The binder covered a largely hydrophobic surface on its target, an ArsR family DNA-binding transcriptional regulator from Actinomycetota. Helices and neighbouring loops formed this patch, which was rich in leucine, valine and alanine and also held aromatic, histidine and acidic side chains.

Target sequence: MTEPHLHSPLPRGIDAEAAARLAAPFALLSDPSRLRIVYALVEAGPMCVSDIAATAGTGESATSHQLAKLRAAGVVRSERRGREIWYQLADAHIRLLLDVAAEHYLGENAAETR

Starting binder sequence: SELTEDEAIAMAFSAVLAFLIAVNQIKEKKDYSKKNQKAIRKFAESIMEALDELAEKFPSSKRLVKKLKKIVKSAYKDFEEAVKNS

Predicted complex (target, then binder):
């Protein structure tokens, strides 16, 4: 899968450094607490750290650490607004992917609550 | 044994996420080398092929696959525009 459109002379694969970088996004969002942070941003758009922590049900220090990891990975971006730092999803494609995932895994089941 | 539909779908979401992150990291660093352009193109092509195979093997996934393909195509198009403007 990594090498290409066709299997020219045996695929080279990816080296260990490339594999580690490719694995990082999977590990990043496998954590339920980080997912709660990410989906708070999907629902509300830009939020300051304290509101994210309250929405996600996590401590403010832990939330700040998780947001820094998400920013470093390119999942969220930040903006200073006065004395606060506000976070939002990094771009529209990530938001759309997360919406599609929530619709697939949660939407039809959530609709059955009636 | 073979992947279930649920496992294949989970892998598809993961692959698309990895692709979007890779594109965003290159754009953030503005590292538009030919090596990176080729890597992103091949990554997009591999995902599009895997998504087609998912829809063929599990016809109930066709609507989801269409949505995922649209995301990949749109992000790749934006990457190409970013390369042109670099």

The 86-residue minibinder met the target with its first and third helices. The first reached from target His104 and Tyr105, across Leu97 and Phe26, to Ala73 and Asp91. The third lay along the target helix that runs from His93 to Tyr105. All structures and changes in binding described here were computed, and none was measured. Each design was made from the best one up to that point, called the parent sequence, and edits always name binder positions.

## Design 1: E2N

Binder Glu2, a loop residue with no lasting target contact, became asparagine. The predicted effect was neutral, and the edit was not kept. Asn2 found no partner either, which probably explains why removing the charge mattered so little.

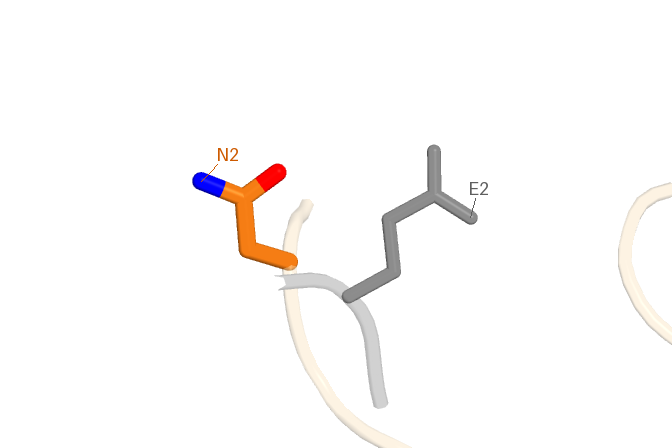
Close-up of E2N, with the old side chain gray and the new one orange; target residues, blue in the close-ups, are too distant to appear here. The close-ups each come from a single predicted structure, whose polar contacts are dashed; some don't hold up in repeat predictions, and the text doesn't count them.

## Design 2: L17F

Leu17, in the binder's first helix, rested against target Leu29 and Leu97 and was replaced by phenylalanine. The edit was predicted to be tolerated, leaving the parent sequence as it was. The ring kept target Leu97 and exchanged Leu29 for Pro25, Leu28 and Val75. This hydrophobic site apparently had room for a larger side chain without rewarding it.

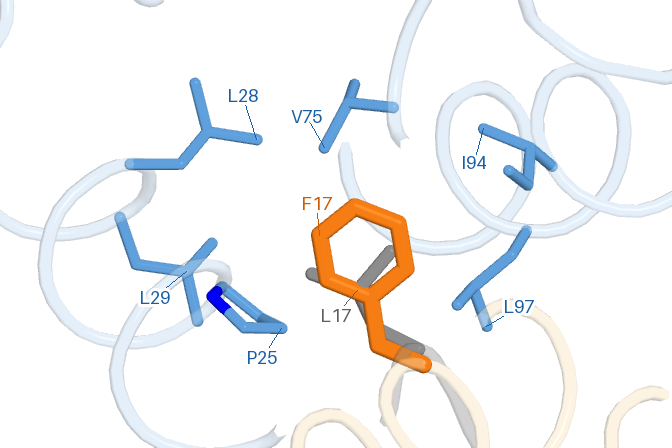
L17F among target Pro25, Leu28, Leu29, Val75, Ile94 and Leu97.

## Design 3: F13K

Lysine replaced Phe13, a first-helix residue nestled among target Leu97, Val100, Ala101, His104 and Tyr105. The design came out far behind in the prediction and was discarded. The binder could not be placed reliably, so the lysine's contacts are unknown. Losing the ring and bringing a charge to a mostly nonpolar pocket probably both did harm.

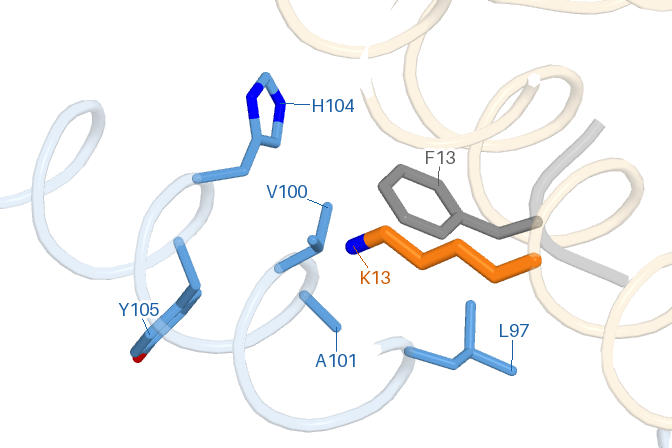
F13K with target Leu97, Val100, Ala101, His104 and Tyr105.

## Design 4: F13H

The same Phe13, in its pocket between target Leu97 and Tyr105, was changed to histidine. The predicted effect was negative, so phenylalanine stayed. Of the former target partners, His13 retained only Ala101. A smaller, more polar ring seemed unable to supply the broad hydrophobic face that this pocket favored.

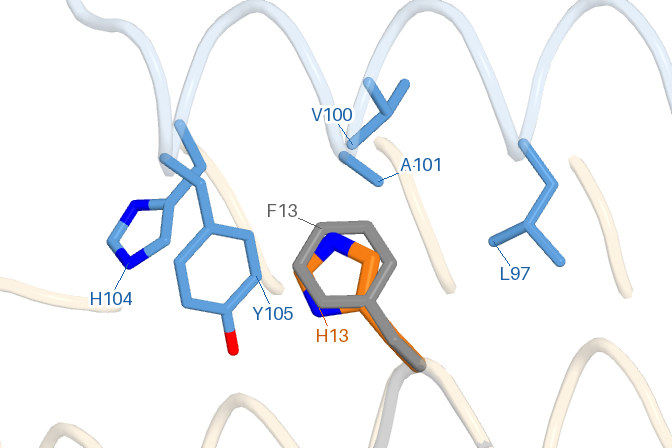
F13H beside target Leu97, Val100, Ala101, His104 and Tyr105.

## Design 5: I21T

Further along the first helix, Ile21 touched target Pro25 and Val75 and was changed to threonine. This design came out ahead in the prediction and became the parent sequence.

Thr21 sat against target Ala73. Binder Asn24 traded its hydrogen bond with target Asp91 for one to the backbone of Gly74, and binder Gln25 gained one to the backbone of target Ala72. Threonine keeps isoleucine's branching but is smaller, which may have let this part of the helix settle more comfortably.

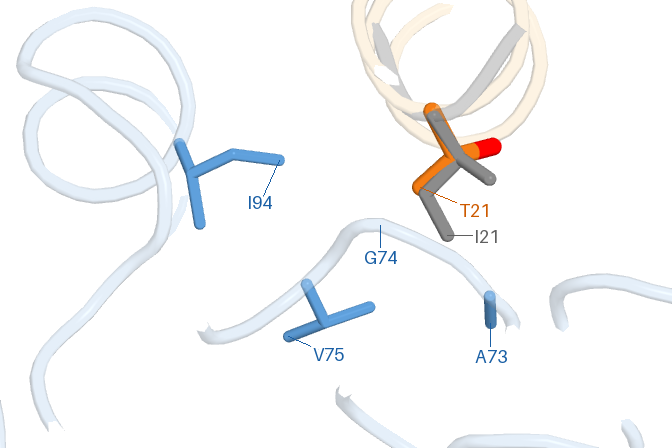
I21T with target Ala73, Gly74, Val75 and Ile94.

## Design 6: I9V

Ile9, early in the first helix, leaned on target His104 and was shortened to valine. Predicted binding was essentially unchanged, and isoleucine was retained. Val9 still reached the same histidine, suggesting that the extra carbon contributed little.

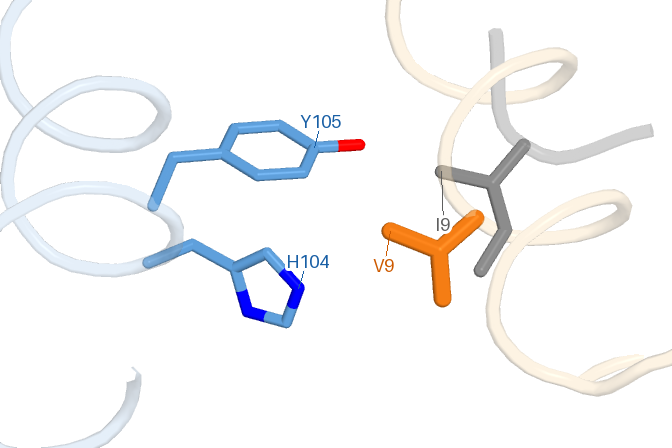
I9V near target His104 and Tyr105.

## Design 7: S14Q

Glutamine replaced first-helix Ser14, which in the parent sequence touched target Phe26 and hydrogen-bonded to the backbone of Leu22. The design came out level in the prediction and was not carried forward.

Gln14 kept the Phe26 contact without the hydrogen bond, and the binder shifted. Its Met11 and Ala18 met target Leu10 and Leu22 respectively, while target Ala73 lost its packing with binder Thr21 and its hydrogen bond from Gln25. These gains and losses may have cancelled.

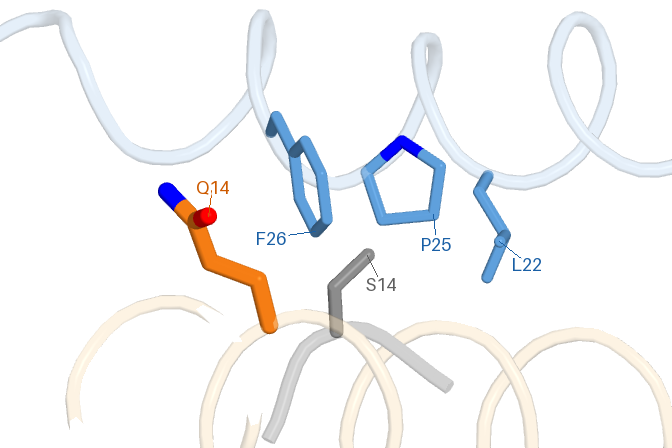
S14Q alongside target Leu22, Pro25 and Phe26.

## Design 8: L17Y

Binder Leu17, now in contact with target Pro25, Leu29 and Leu97, became tyrosine. The edit was predicted to be damaging and was dropped. Tyr17 kept those partners and added target Leu28 and Val75, while binder Gln25 lost its hydrogen bond to target Ala73. Since phenylalanine had been tolerated, the likely cost was placing a hydroxyl among hydrophobic side chains.

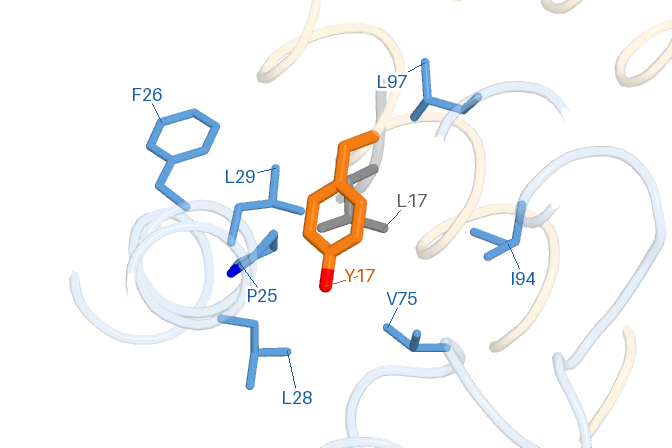
L17Y among target Pro25, Phe26, Leu28, Leu29, Val75, Ile94 and Leu97.

## Design 9: E2N

Asparagine was tried again at binder Glu2, which in the Thr21 parent sequence lay near the similarly charged target Glu3. The prediction showed no clear change, so the edit was set aside. Asn2 made no stable contact, and any repulsion it relieved was probably weak.

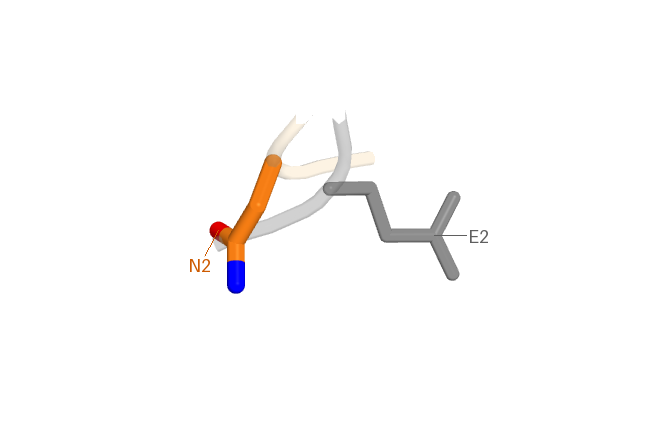
E2N, with no target residue near enough to be shown.

## Design 10: L17F

Phenylalanine again replaced binder Leu17 between target Pro25, Leu29 and Leu97, this time with Thr21 present. The predicted effect was neutral, and leucine stayed. Phe17 added target Val75 and Ile94 to the existing contacts, but binder Thr21 came away from target Ala73. The wider packing may have been offset nearby, or leucine may already have buried enough surface.

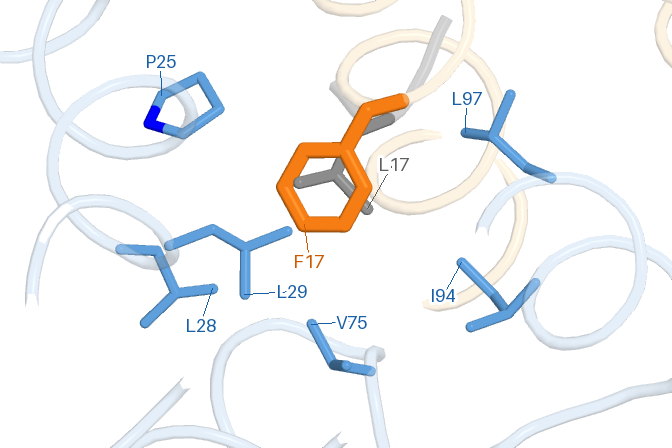
L17F with target Pro25, Leu28, Leu29, Val75, Ile94 and Leu97.

## Design 11: M48L

Met48, in the binder's second helix, had no persistent contact with the target and was changed to leucine. The swap was predicted to be tolerated but was not adopted. Leu48 also stayed out of the interface, and either hydrophobic residue presumably suited the fold.

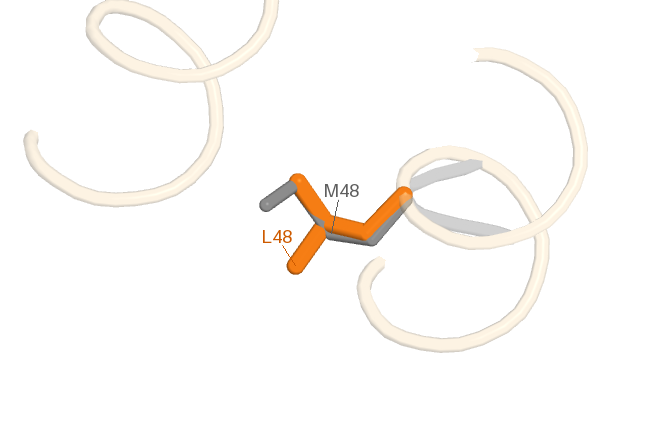
M48L, with no target residue within drawing range.

## Design 12: T21V

Binder Thr21, which lay against target Ala73, became valine, a residue of similar shape with a methyl in place of the hydroxyl. The design came out neither ahead nor behind in the prediction, so threonine remained.

Val21 touched target Gly74. Binder Asn24 returned from the target's Gly74 backbone to Asp91, and binder Gln25 lost its bond to target Ala72. Because that reversal had no clear cost, the earlier gain over isoleucine more likely came from smaller size than from the hydroxyl or those particular hydrogen bonds.

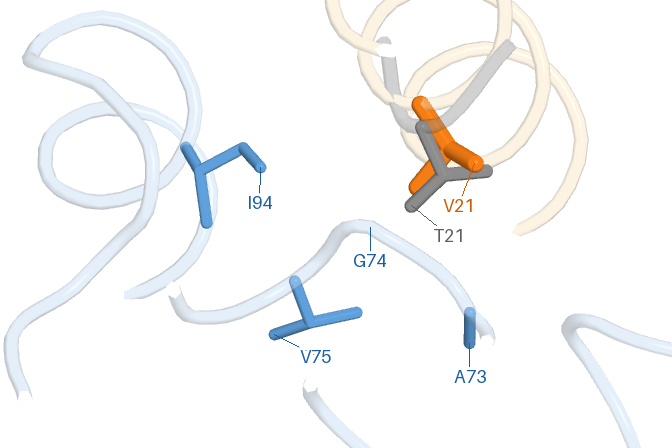
T21V beside target Ala73, Gly74, Val75 and Ile94.

## Design 13: L17Q

Glutamine took the place of binder Leu17, the neighbour of target Pro25, Leu29 and Leu97. This design fell behind in the prediction and was not kept. Gln17 touched target Leu28 and Leu97, and the bond from binder Gln25 to target Ala73 disappeared. S14Q had lost that bond without a net penalty, so a polar group in a greasy site was the likelier cause, as with tyrosine.

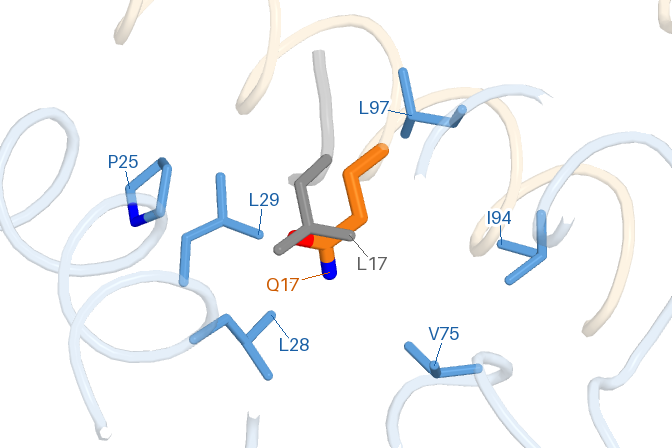
L17Q among target Pro25, Leu28, Leu29, Val75, Ile94 and Leu97.

## Design 14: L20M

Leu20, on the first helix, fitted against target His93, Ile94 and Leu97 and was replaced by methionine. The predicted effect was negative, and the parent sequence stood. Met20 had the same partners, so the contacts did not explain the result. Branched leucine may fill the space better than a more flexible, unbranched chain.

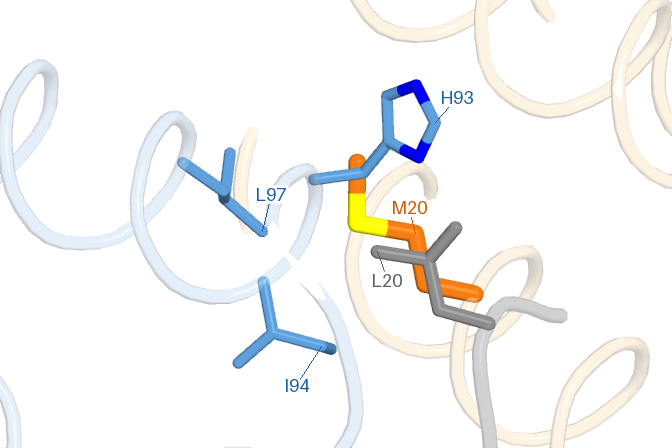
L20M against target His93, Ile94 and Leu97.

## Design 15: D6S

Asp6, near the beginning of the first helix and without a regular target partner, became serine. Predicted binding stayed about the same, and aspartate was kept. Ser6 did not engage the target either, suggesting that the interface did not depend on this charge.

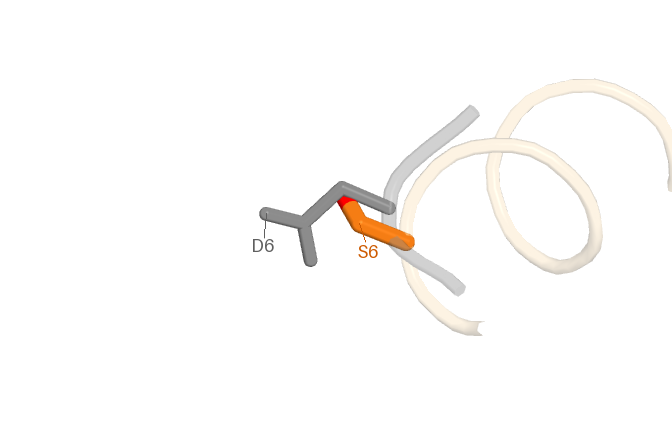
D6S, with the target too far away to be drawn.

## Design 16: E2M

The binder's loop residue Glu2, close to target Glu3, was changed to methionine. The edit was predicted to be tolerated, with no advantage to carry forward. Met2 formed no lasting contact, although binder Leu17 picked up target Leu28. As with asparagine, the position seemed too peripheral to matter.

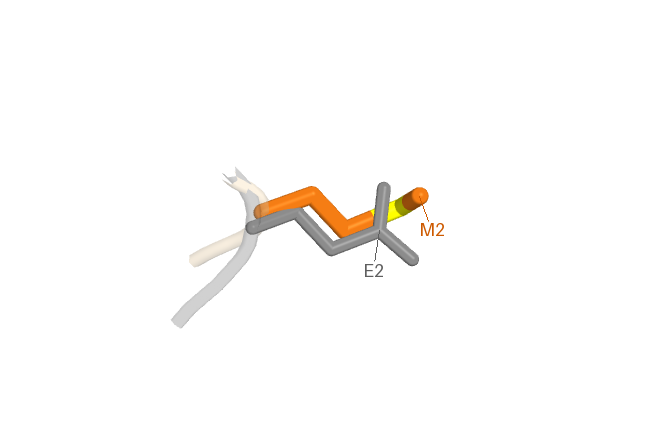
E2M, with no target residue close enough to appear.

## Design 17: A18E

Glutamate replaced first-helix Ala18, which only grazed target Pro25 in the parent sequence. The edit was predicted to be advantageous and was kept. Glu18 had no stable target partner, and binder Leu17 lost its contact with target Pro25, so the contacts did not account for the gain. A charged side chain may suit the water-exposed rim or act through longer-range electrostatics, but both ideas are conjecture.

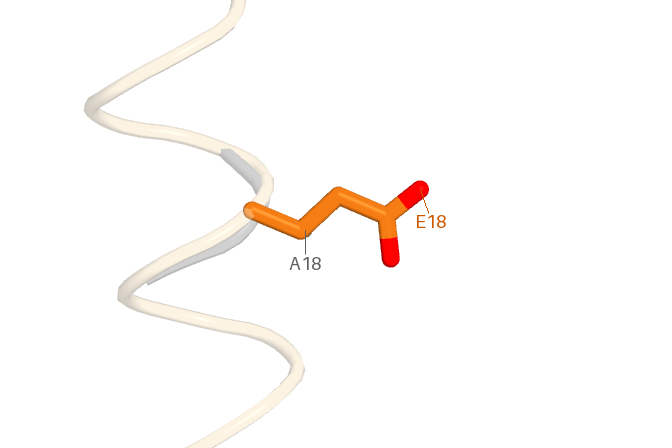
A18E, with no target residue near enough to be drawn.

## The resulting binder

The best design overall was I21T/A18E, which came out ahead of the starting binder in the prediction and had a confidently modelled interface.

Final binder sequence: SELTEDEAIAMAFSAVLEFLTAVNQIKEKKDYSKKNQKAIRKFAESIMEALDELAEKFPSSKRLVKKLKKIVKSAYKDFEEAVKNS

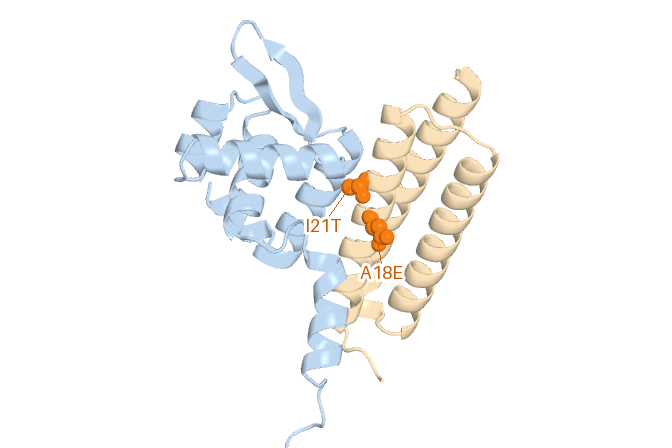
The whole final complex, with the target pale blue, the binder pale orange and the side chains of I21T/A18E as orange spheres.

## What this target wants from a binder

The predictions favored a hydrophobic stripe on the binder's first helix, with Phe13, Leu17 and Leu20 gathered around target Leu97. Position 13 did best with phenylalanine, as histidine was damaging and lysine far more so. Position 17 accepted leucine or phenylalanine, but the polar groups of tyrosine and glutamine were disfavored, even where tyrosine reached more of the target. At position 20, leucine was preferred even to the similarly hydrophobic methionine.

Near target Ala73 and Gly74, the predictions favored a small branched residue at binder position 21, with threonine ahead of isoleucine and valine about equal to threonine. Glutamate was preferred to alanine at position 18 for reasons that remained unclear. The edits tried at binder positions 2, 6, 9, 14 and 48 made little predicted difference.

In the final model, binder Val16 also touched target Leu97, and binder Asn24 and Gln25 hydrogen-bonded to the target backbone from Ala72 to Gly74. On the binder's third helix, Arg63 and Lys67 formed salt bridges with target Glu103, Leu64 and Ile71 supplied hydrophobic packing, and Ser74, Ala75 and Asp78 surrounded target His93. None of these positions was edited, so their preferences remain untested. Overall, the predictions favored keeping the central stripe nonpolar and closely fitted, and avoiding charge or polar groups within it.